# Mutational analysis of a minibinder against a winged helix-turn-helix regulator

The target is a winged helix-turn-helix transcriptional regulator from Limosilactobacillus, or possibly one domain of it.

Target sequence: MTKNYFISYNFLIHAVSGKWKPSIICALGLKERRYGELKRYFDDLYRVHVSEKVLTEELNQLINDQLVKRTGYPVVPPKVVYSLTADGLRMKKILIEMAEFSEELVASGKVTDVSFENGAAEMKELSHQQDIHTGND

Starting minibinder, 94 residues: SRARVYRRLRYYERLFDEIAKRDRELAARYAGLFGFAKLRLLELAGGDEKAIARAQAVLDAILRSAAKEAGVDVSRVKDDGLSDEELRARYARQ

Computed backbone of the complex, before any changes:
Amino acid sequence: MTKNYFISYNFLIHAVSGKWKPSIICALGLKERRYGELKRYFDDLYRVHVSEKVLTEELNQLINDQLVKRTGYPVVPPKVVYSLTADGLRMKKILIEMAEFSEELVASGKVTDVSFENGAAEMKELSHQQDIHTGND
Amino acid sequence: SRARVYRRLRYYERLFDEIAKRDRELAARYAGLFGFAKLRLLELAGGDEKAIARAQAVLDAILRSAAKEAGVDVSRVKDDGLSDEELRARYARQ
Repeated sequence: MTKNYFISYNFLIHAVSGKWKPSIICALGLKERRYGELKRYFDDLYRVHVSEKVLTEELNQLINDQLVKRTGYPVVPPKVVYSLTADGLRMKKILIEMAEFSEELVASGKVTDVSFENGAAEMKELSHQQDIHTGND
Repeated sequence: SRARVYRRLRYYERLFDEIAKRDRELAARYAGLFGFAKLRLLELAGGDEKAIARAQAVLDAILRSAAKEAGVDVSRVKDDGLSDEELRARYARQ
């Protein structure tokens, strides 16, 4: 009945900030999943071993932000599934629109290089030299 | 068609696996981008061909960058010859 909303888009950006959070939201938007099912899905999706600690931590953060819900069923053996809340479904739509915009920018040639290594090296240089160089003009 | 998208996804996965063999830490840094871009392409399969092509361009850009950093020659990664039925069984989930 009563919901506590944060009315800042900065909170929403932070709520989906995380290596796996956008993918968790989108994968749960396809169907509800048990934890082991989600973990195996991500191991296959990412083609690397996804740390259980990091996955659990980000999943709990999404639950705390009320984008994901954890549902326990009173059956034997116990069954627990994760799914999107109504707000989580709304967030998935926003993420898909952001993804569509990014896809258009890449396809049009406006974005030609996607690399963490270049950005990481640049950020290291900034922290050591105290010069600012992000190149956003 | 869906089969063409699934065949492309299989190629992308095999390329990413080669990158991970060469440099696991690098692959881990790209895994989030790669995984989300694959999810987008899976969701678009069977739909608008222009949207599919745009989503493929993102995967191409991600893997080009990651392969360059890892020193992986993308021309060595070849189609593994899976049938359309095998690809459908692998990717057509829900």

The site on the target comprises a largely nonpolar helical surface (Pro22, Cys26, Leu45, Ile96, Ala99), the acidic Glu100 and Glu103, and loops bearing Arg47 and Val114. The binder meets it mainly through helices 2 and 3. All structures and binding outcomes here come from prediction, and none is measured. Each mutant is compared with the parent, the best design so far, and only an improvement is carried forward.

1. Q94D replaces the binder's terminal Gln94, which rests against target Lys31. The prediction is essentially no change from the parent. Asp94 finds no lasting partner, suggesting that the original contact is dispensable.

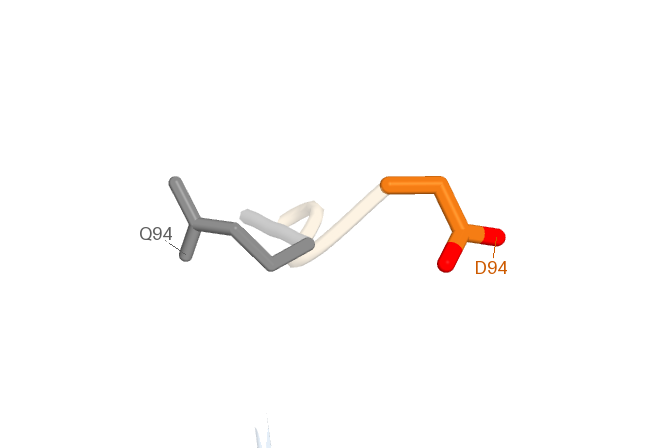
Q94D, with the old binder overlaid on the new pose and no target residue near enough to draw; close-ups show old side chains gray, new ones orange and target residues blue. Each close-up shows one of several predicted models, with close polar atoms joined by dashes; the text counts only contacts that most of the models share.

2. R40K alters helix 2, where Arg40 lies against target Ile96 and Ala99 and forms salt bridges with Glu100 and Glu103. It is predicted to be severely detrimental to binding. No reliable pose emerges. Since lysine keeps the charge, arginine's reach and branched guanidinium group probably matter.

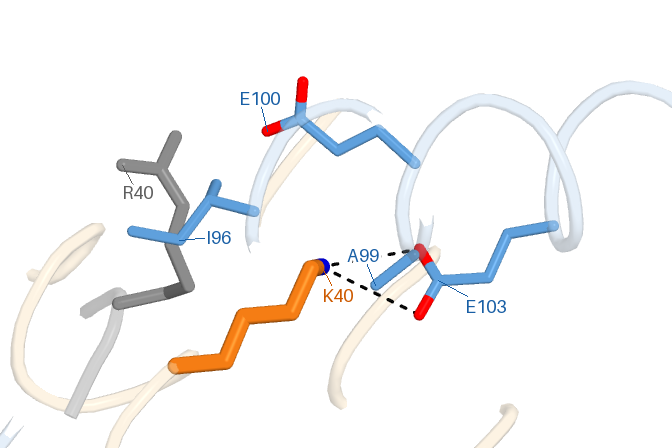
R40K beside target Ile96, Ala99, Glu100 and Glu103.

3. E69H removes a helix 3 carboxylate near the similarly charged target Glu117. It is expected to leave binding much as it is. His69 only grazes target Ser115, and any repulsion relieved appears minor.

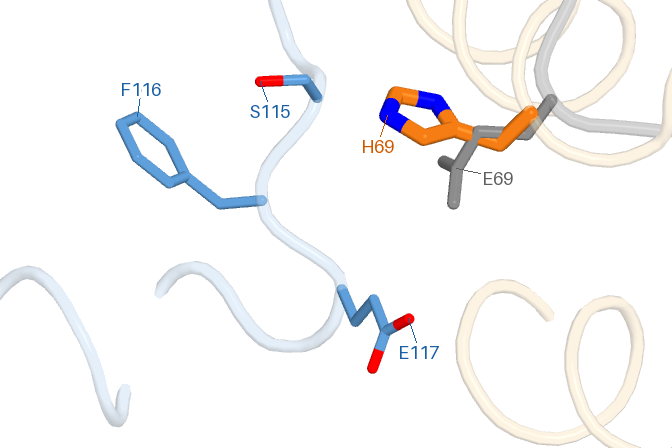
E69H with target Ser115, Phe116 and Glu117.

4. A61L enlarges a helix 3 alanine that scarcely reaches target Val106 and Val114. The computed verdict is stabilizing for binding, and this mutant becomes the parent. Leu61 nestles against target Val106 and the loop from Val111 to Val114, plausibly burying nonpolar surface that alanine leaves uncovered.

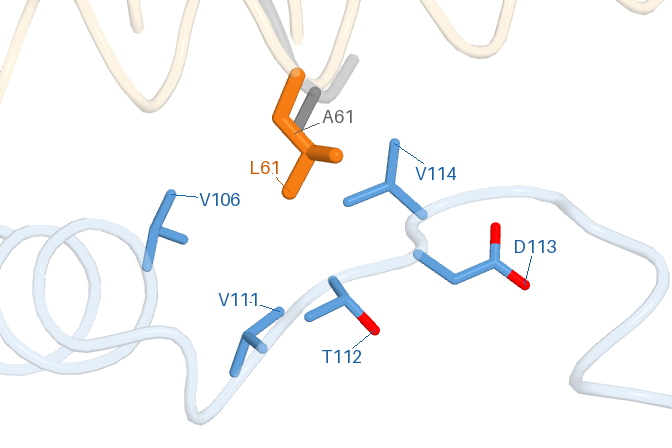
A61L with target Val106 and Val111 to Val114.

5. A55V/L61A changes Ala55, which grazes target Glu103, and removes the leucine lying against target Val106 and the Val114 loop. The modelled result is a regression from the parent. Val55 contacts Glu103, but Ala61 has no steady partner. Given mutant 4, losing the leucine is the likely cause.

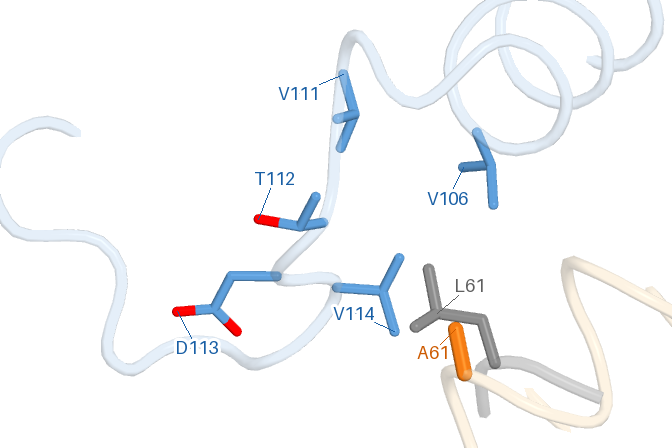
L61A with target Val106 and Val111 to Val114.

6. A89R adds a charge in helix 4, where Ala89 makes no sustained target contact. It is predicted to be neutral for binding. Arg89 makes none either, consistent with a position outside the interface.

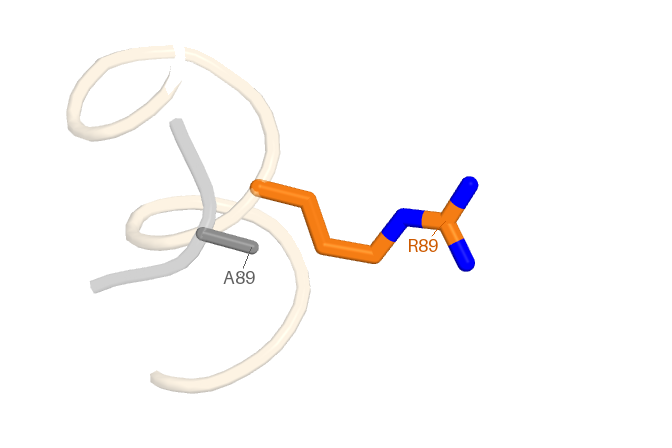
A89R, with no target residue near enough to draw.

7. R29K/R40P replaces Arg29, which contacts target Phe116, and Arg40, which engages target Ile96, Ala99 and Glu103. The pair is expected to weaken binding greatly. The binder cannot be placed with confidence. Proline would remove the salt bridge and could distort helix 2, which fits the sensitivity seen in mutant 2, although R29K may contribute.

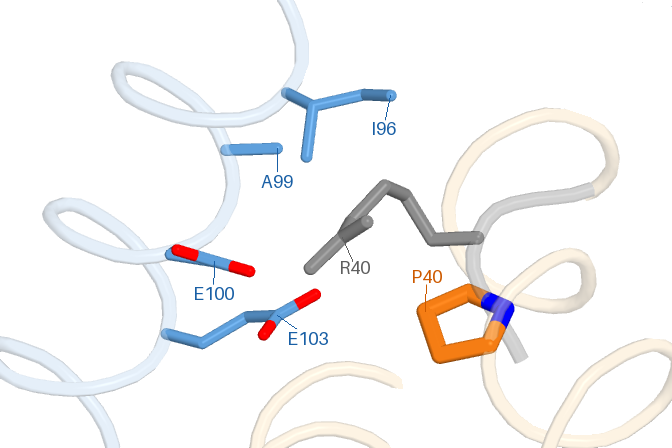
R40P beside target Ile96, Ala99, Glu100 and Glu103.

8. S65Q/Q94N changes Ser65, at the fringe of target Asp113 and Val114, and Gln94, which in this parent rests on target Tyr41. The computed verdict is stabilizing, and both mutations join A61L in the parent. Gln65 lies against Val114 and hydrogen-bonds to its backbone, while Asn94 only skims the target. Glutamine's longer reach at position 65 is a plausible explanation, but neither mutation is tested alone.

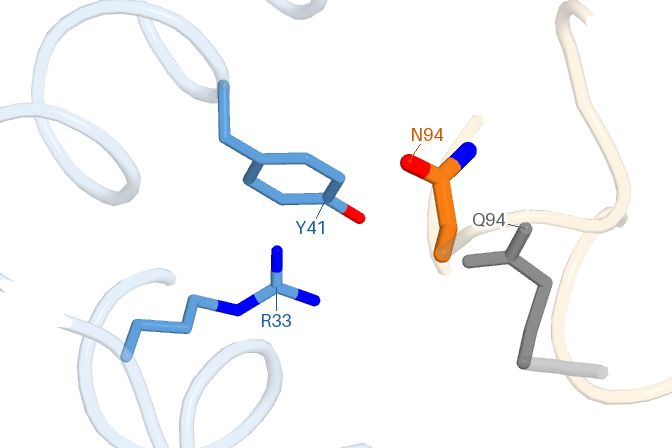
Q94N with target Arg33 and Tyr41.

9. G32P replaces a helix 2 glycine in faint contact with target Tyr46. The prediction is little change from the parent. Pro32 meets target Lys19 and Trp20, but this extra contact apparently adds little.

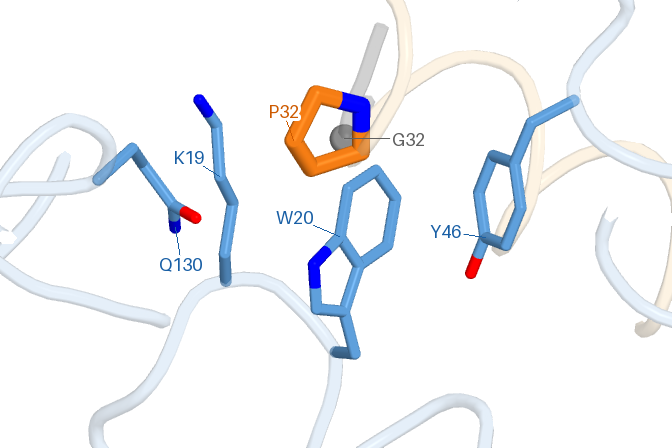
G32P with target Lys19, Trp20, Tyr46 and Gln130.

10. F36L/K38R alters Phe36, seated on target Pro22, Cys26 and Ala99, and Lys38, which hydrogen-bonds to the target backbone at Asp44 and Leu45. The pair is predicted to be detrimental to binding. Leu36 touches target Pro22 and Ser23 but loses Cys26 and Ala99, and Arg38 keeps the hydrogen bond to Leu45 but not Asp44. Poorer nonpolar coverage, the lost bond or both could be responsible.

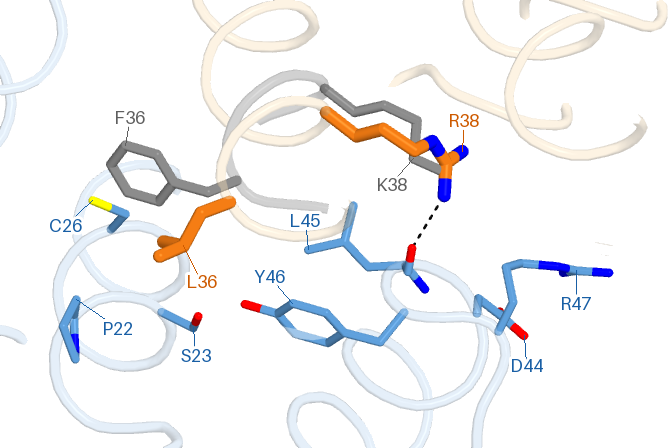
F36L/K38R with target Pro22, Ser23, Cys26 and Asp44 to Arg47.

11. A31Y/I62M replaces Ala31, tucked against target Tyr46 and Val48, and Ile62, which brushes target Val114. It is expected to weaken binding greatly. Tyr31 retains Val48 but not Tyr46, Met62 has no steady partner, and binder Phe16 and Phe34 lose target Arg47. The bulky tyrosine may wedge the surfaces apart, though its effect is not isolated.

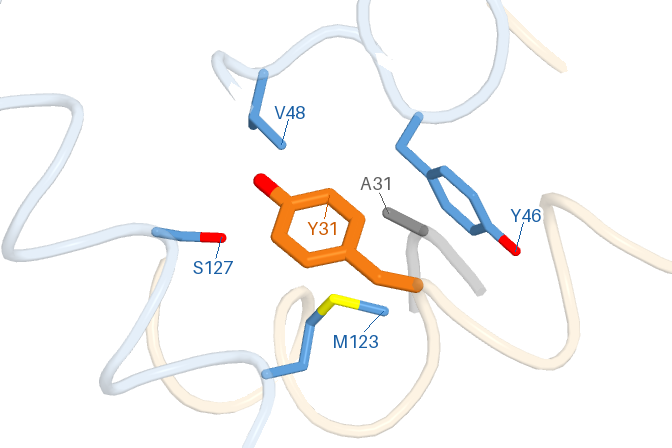
A31Y with target Tyr46, Val48, Met123 and Ser127.

12. A51R changes a helix 3 alanine with no lasting target contact. The computed verdict is neutral. Arg51 just reaches target Glu100 without forming a salt bridge, so the attraction is probably too loose to help.

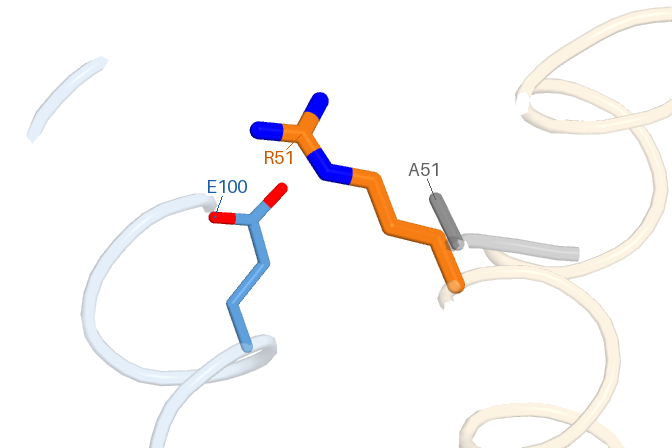
A51R with target Glu100.

13. F34L/N94Q replaces Phe34, which lies against target Arg47, and Asn94, which skims target Leu30, Arg33 and Tyr41. The modelled result is a regression from the parent. Leu34 loses Arg47, whereas Gln94 keeps the same faint contacts. Aromatic rings pair well with arginine, so losing the ring may explain the decline, but N94Q cannot be excluded.

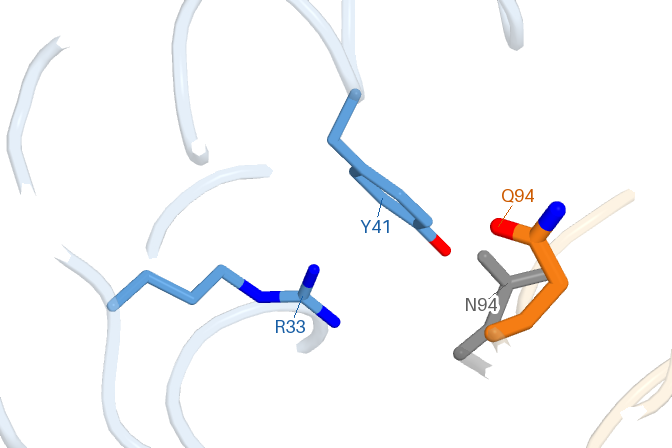
N94Q with target Arg33 and Tyr41.

14. Y30E/R90W replaces Tyr30, which rests on target Val114 and Phe116, and Arg90, which forms a salt bridge with target Asp44 near Arg47. The pair is predicted to be severely detrimental. Glu30 hydrogen-bonds to target Ser115, Trp90 has no steady partner, and binder Gln65 loses its hold on Val114. A carboxylate probably suits these nonpolar loop residues poorly, though the lost salt bridge may also count.

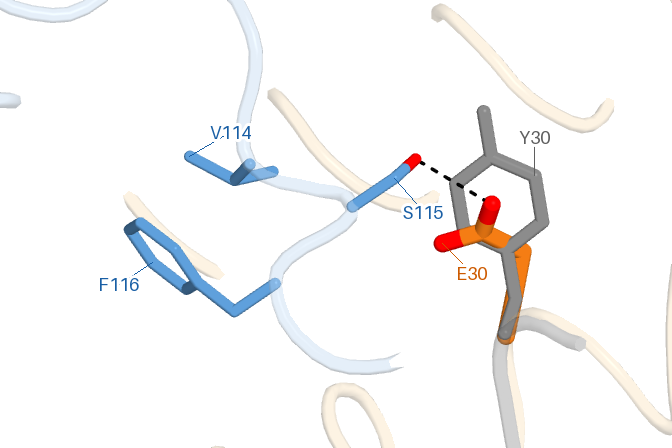
Y30E with target Val114, Ser115 and Phe116.

15. G32W puts a large aromatic in place of the glycine that grazes target Tyr46. It is expected to leave binding about as it is. Trp32 contacts target Lys19 and Trp20 and hydrogen-bonds to the Lys19 backbone. Losses elsewhere may offset this, as binder Arg29 and Phe36 part from target Phe116 and Ala99, respectively.

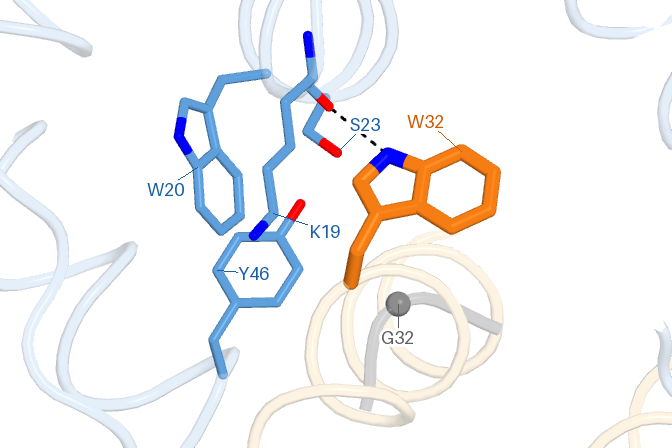
G32W with target Lys19, Trp20, Ser23 and Tyr46.

16. G32W/A55K replaces Gly32 and Ala55, in marginal contact with target Tyr46 and Glu103, respectively. The computed verdict is strongly destabilizing. Lys55 forms a salt bridge with Glu103, but the pose shifts: Trp32 meets target Phe116, which binder Arg29 and Tyr30 lose. Since G32W alone is neutral, A55K or the combination seems responsible, perhaps because lysine competes with binder Arg40 for Glu103.

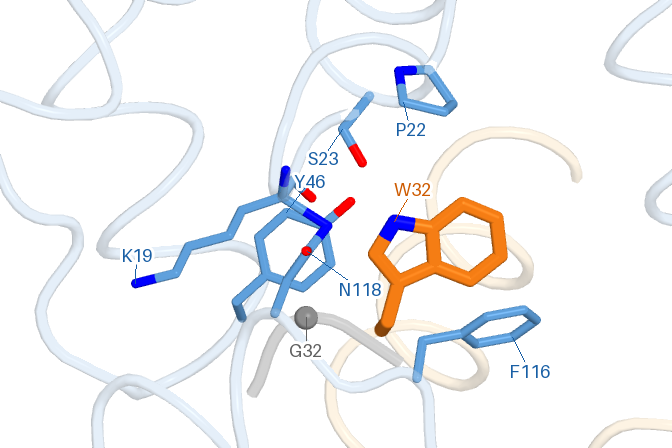
G32W with target Lys19, Pro22, Ser23, Tyr46, Phe116 and Asn118.

17. E13D/L15A/G32P changes Glu13, which touches target Arg47 near the like-charged Asp44; Leu15, also in helix 1 but without steady target contact; and Gly32, which grazes target Tyr46. The prediction is an improvement on the parent, and all three are kept. Asp13 retains Arg47 without sitting close to Asp44, Ala15 stays off the interface, and Pro32 again meets target Lys19 and Trp20. G32P alone is neutral, so the gain seems to need at least one helix 1 mutation, possibly through reduced repulsion.

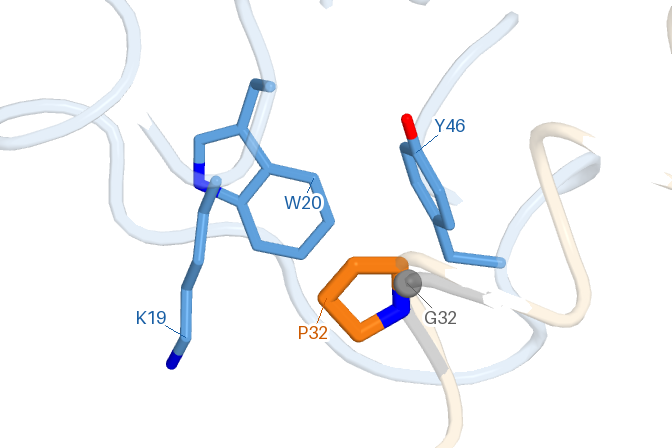
G32P with target Lys19, Trp20 and Tyr46.

The best design overall is mutant 17, carrying E13D/L15A/G32P/A61L/S65Q/Q94N. It is predicted to bind far better than the starting design, and its interface is modelled with confidence.

Final sequence: SRARVYRRLRYYDRAFDEIAKRDRELAARYAPLFGFAKLRLLELAGGDEKAIARAQAVLDLILRQAAKEAGVDVSRVKDDGLSDEELRARYARN

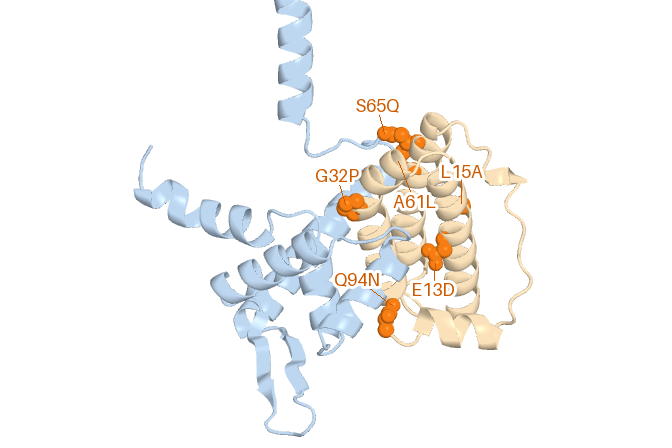
The final complex, with the target pale blue, the binder pale orange and side chains that differ from the start as orange spheres.

The predictions favor a binder that keeps Arg40 across target Ile96 and Ala99, paired with Glu100 and Glu103, and that places a nonpolar side chain such as Leu61 against target Val106 and the Val114 loop. Single mutations support both choices. Combined mutations suggest, less firmly, that the binder benefits from aromatics at positions 30, 34 and 36, facing target Phe116, Arg47 and the Pro22 surface, respectively. They also point to a small residue at binder position 31, Lys38 and Gln65 for hydrogen bonds to the target backbone, and Asp13 together with Ala15 and Pro32.

Binder positions 51, 69, 89 and 94 tolerate the single mutations tried, as does 32. The predictions disfavor replacing Arg40, even with lysine, and shrinking Leu61 back to alanine. More tentatively, they disfavor removing the interface aromatics, adding bulk at position 31 and pairing Lys55 with Trp32, where new contacts come at the expense of established ones.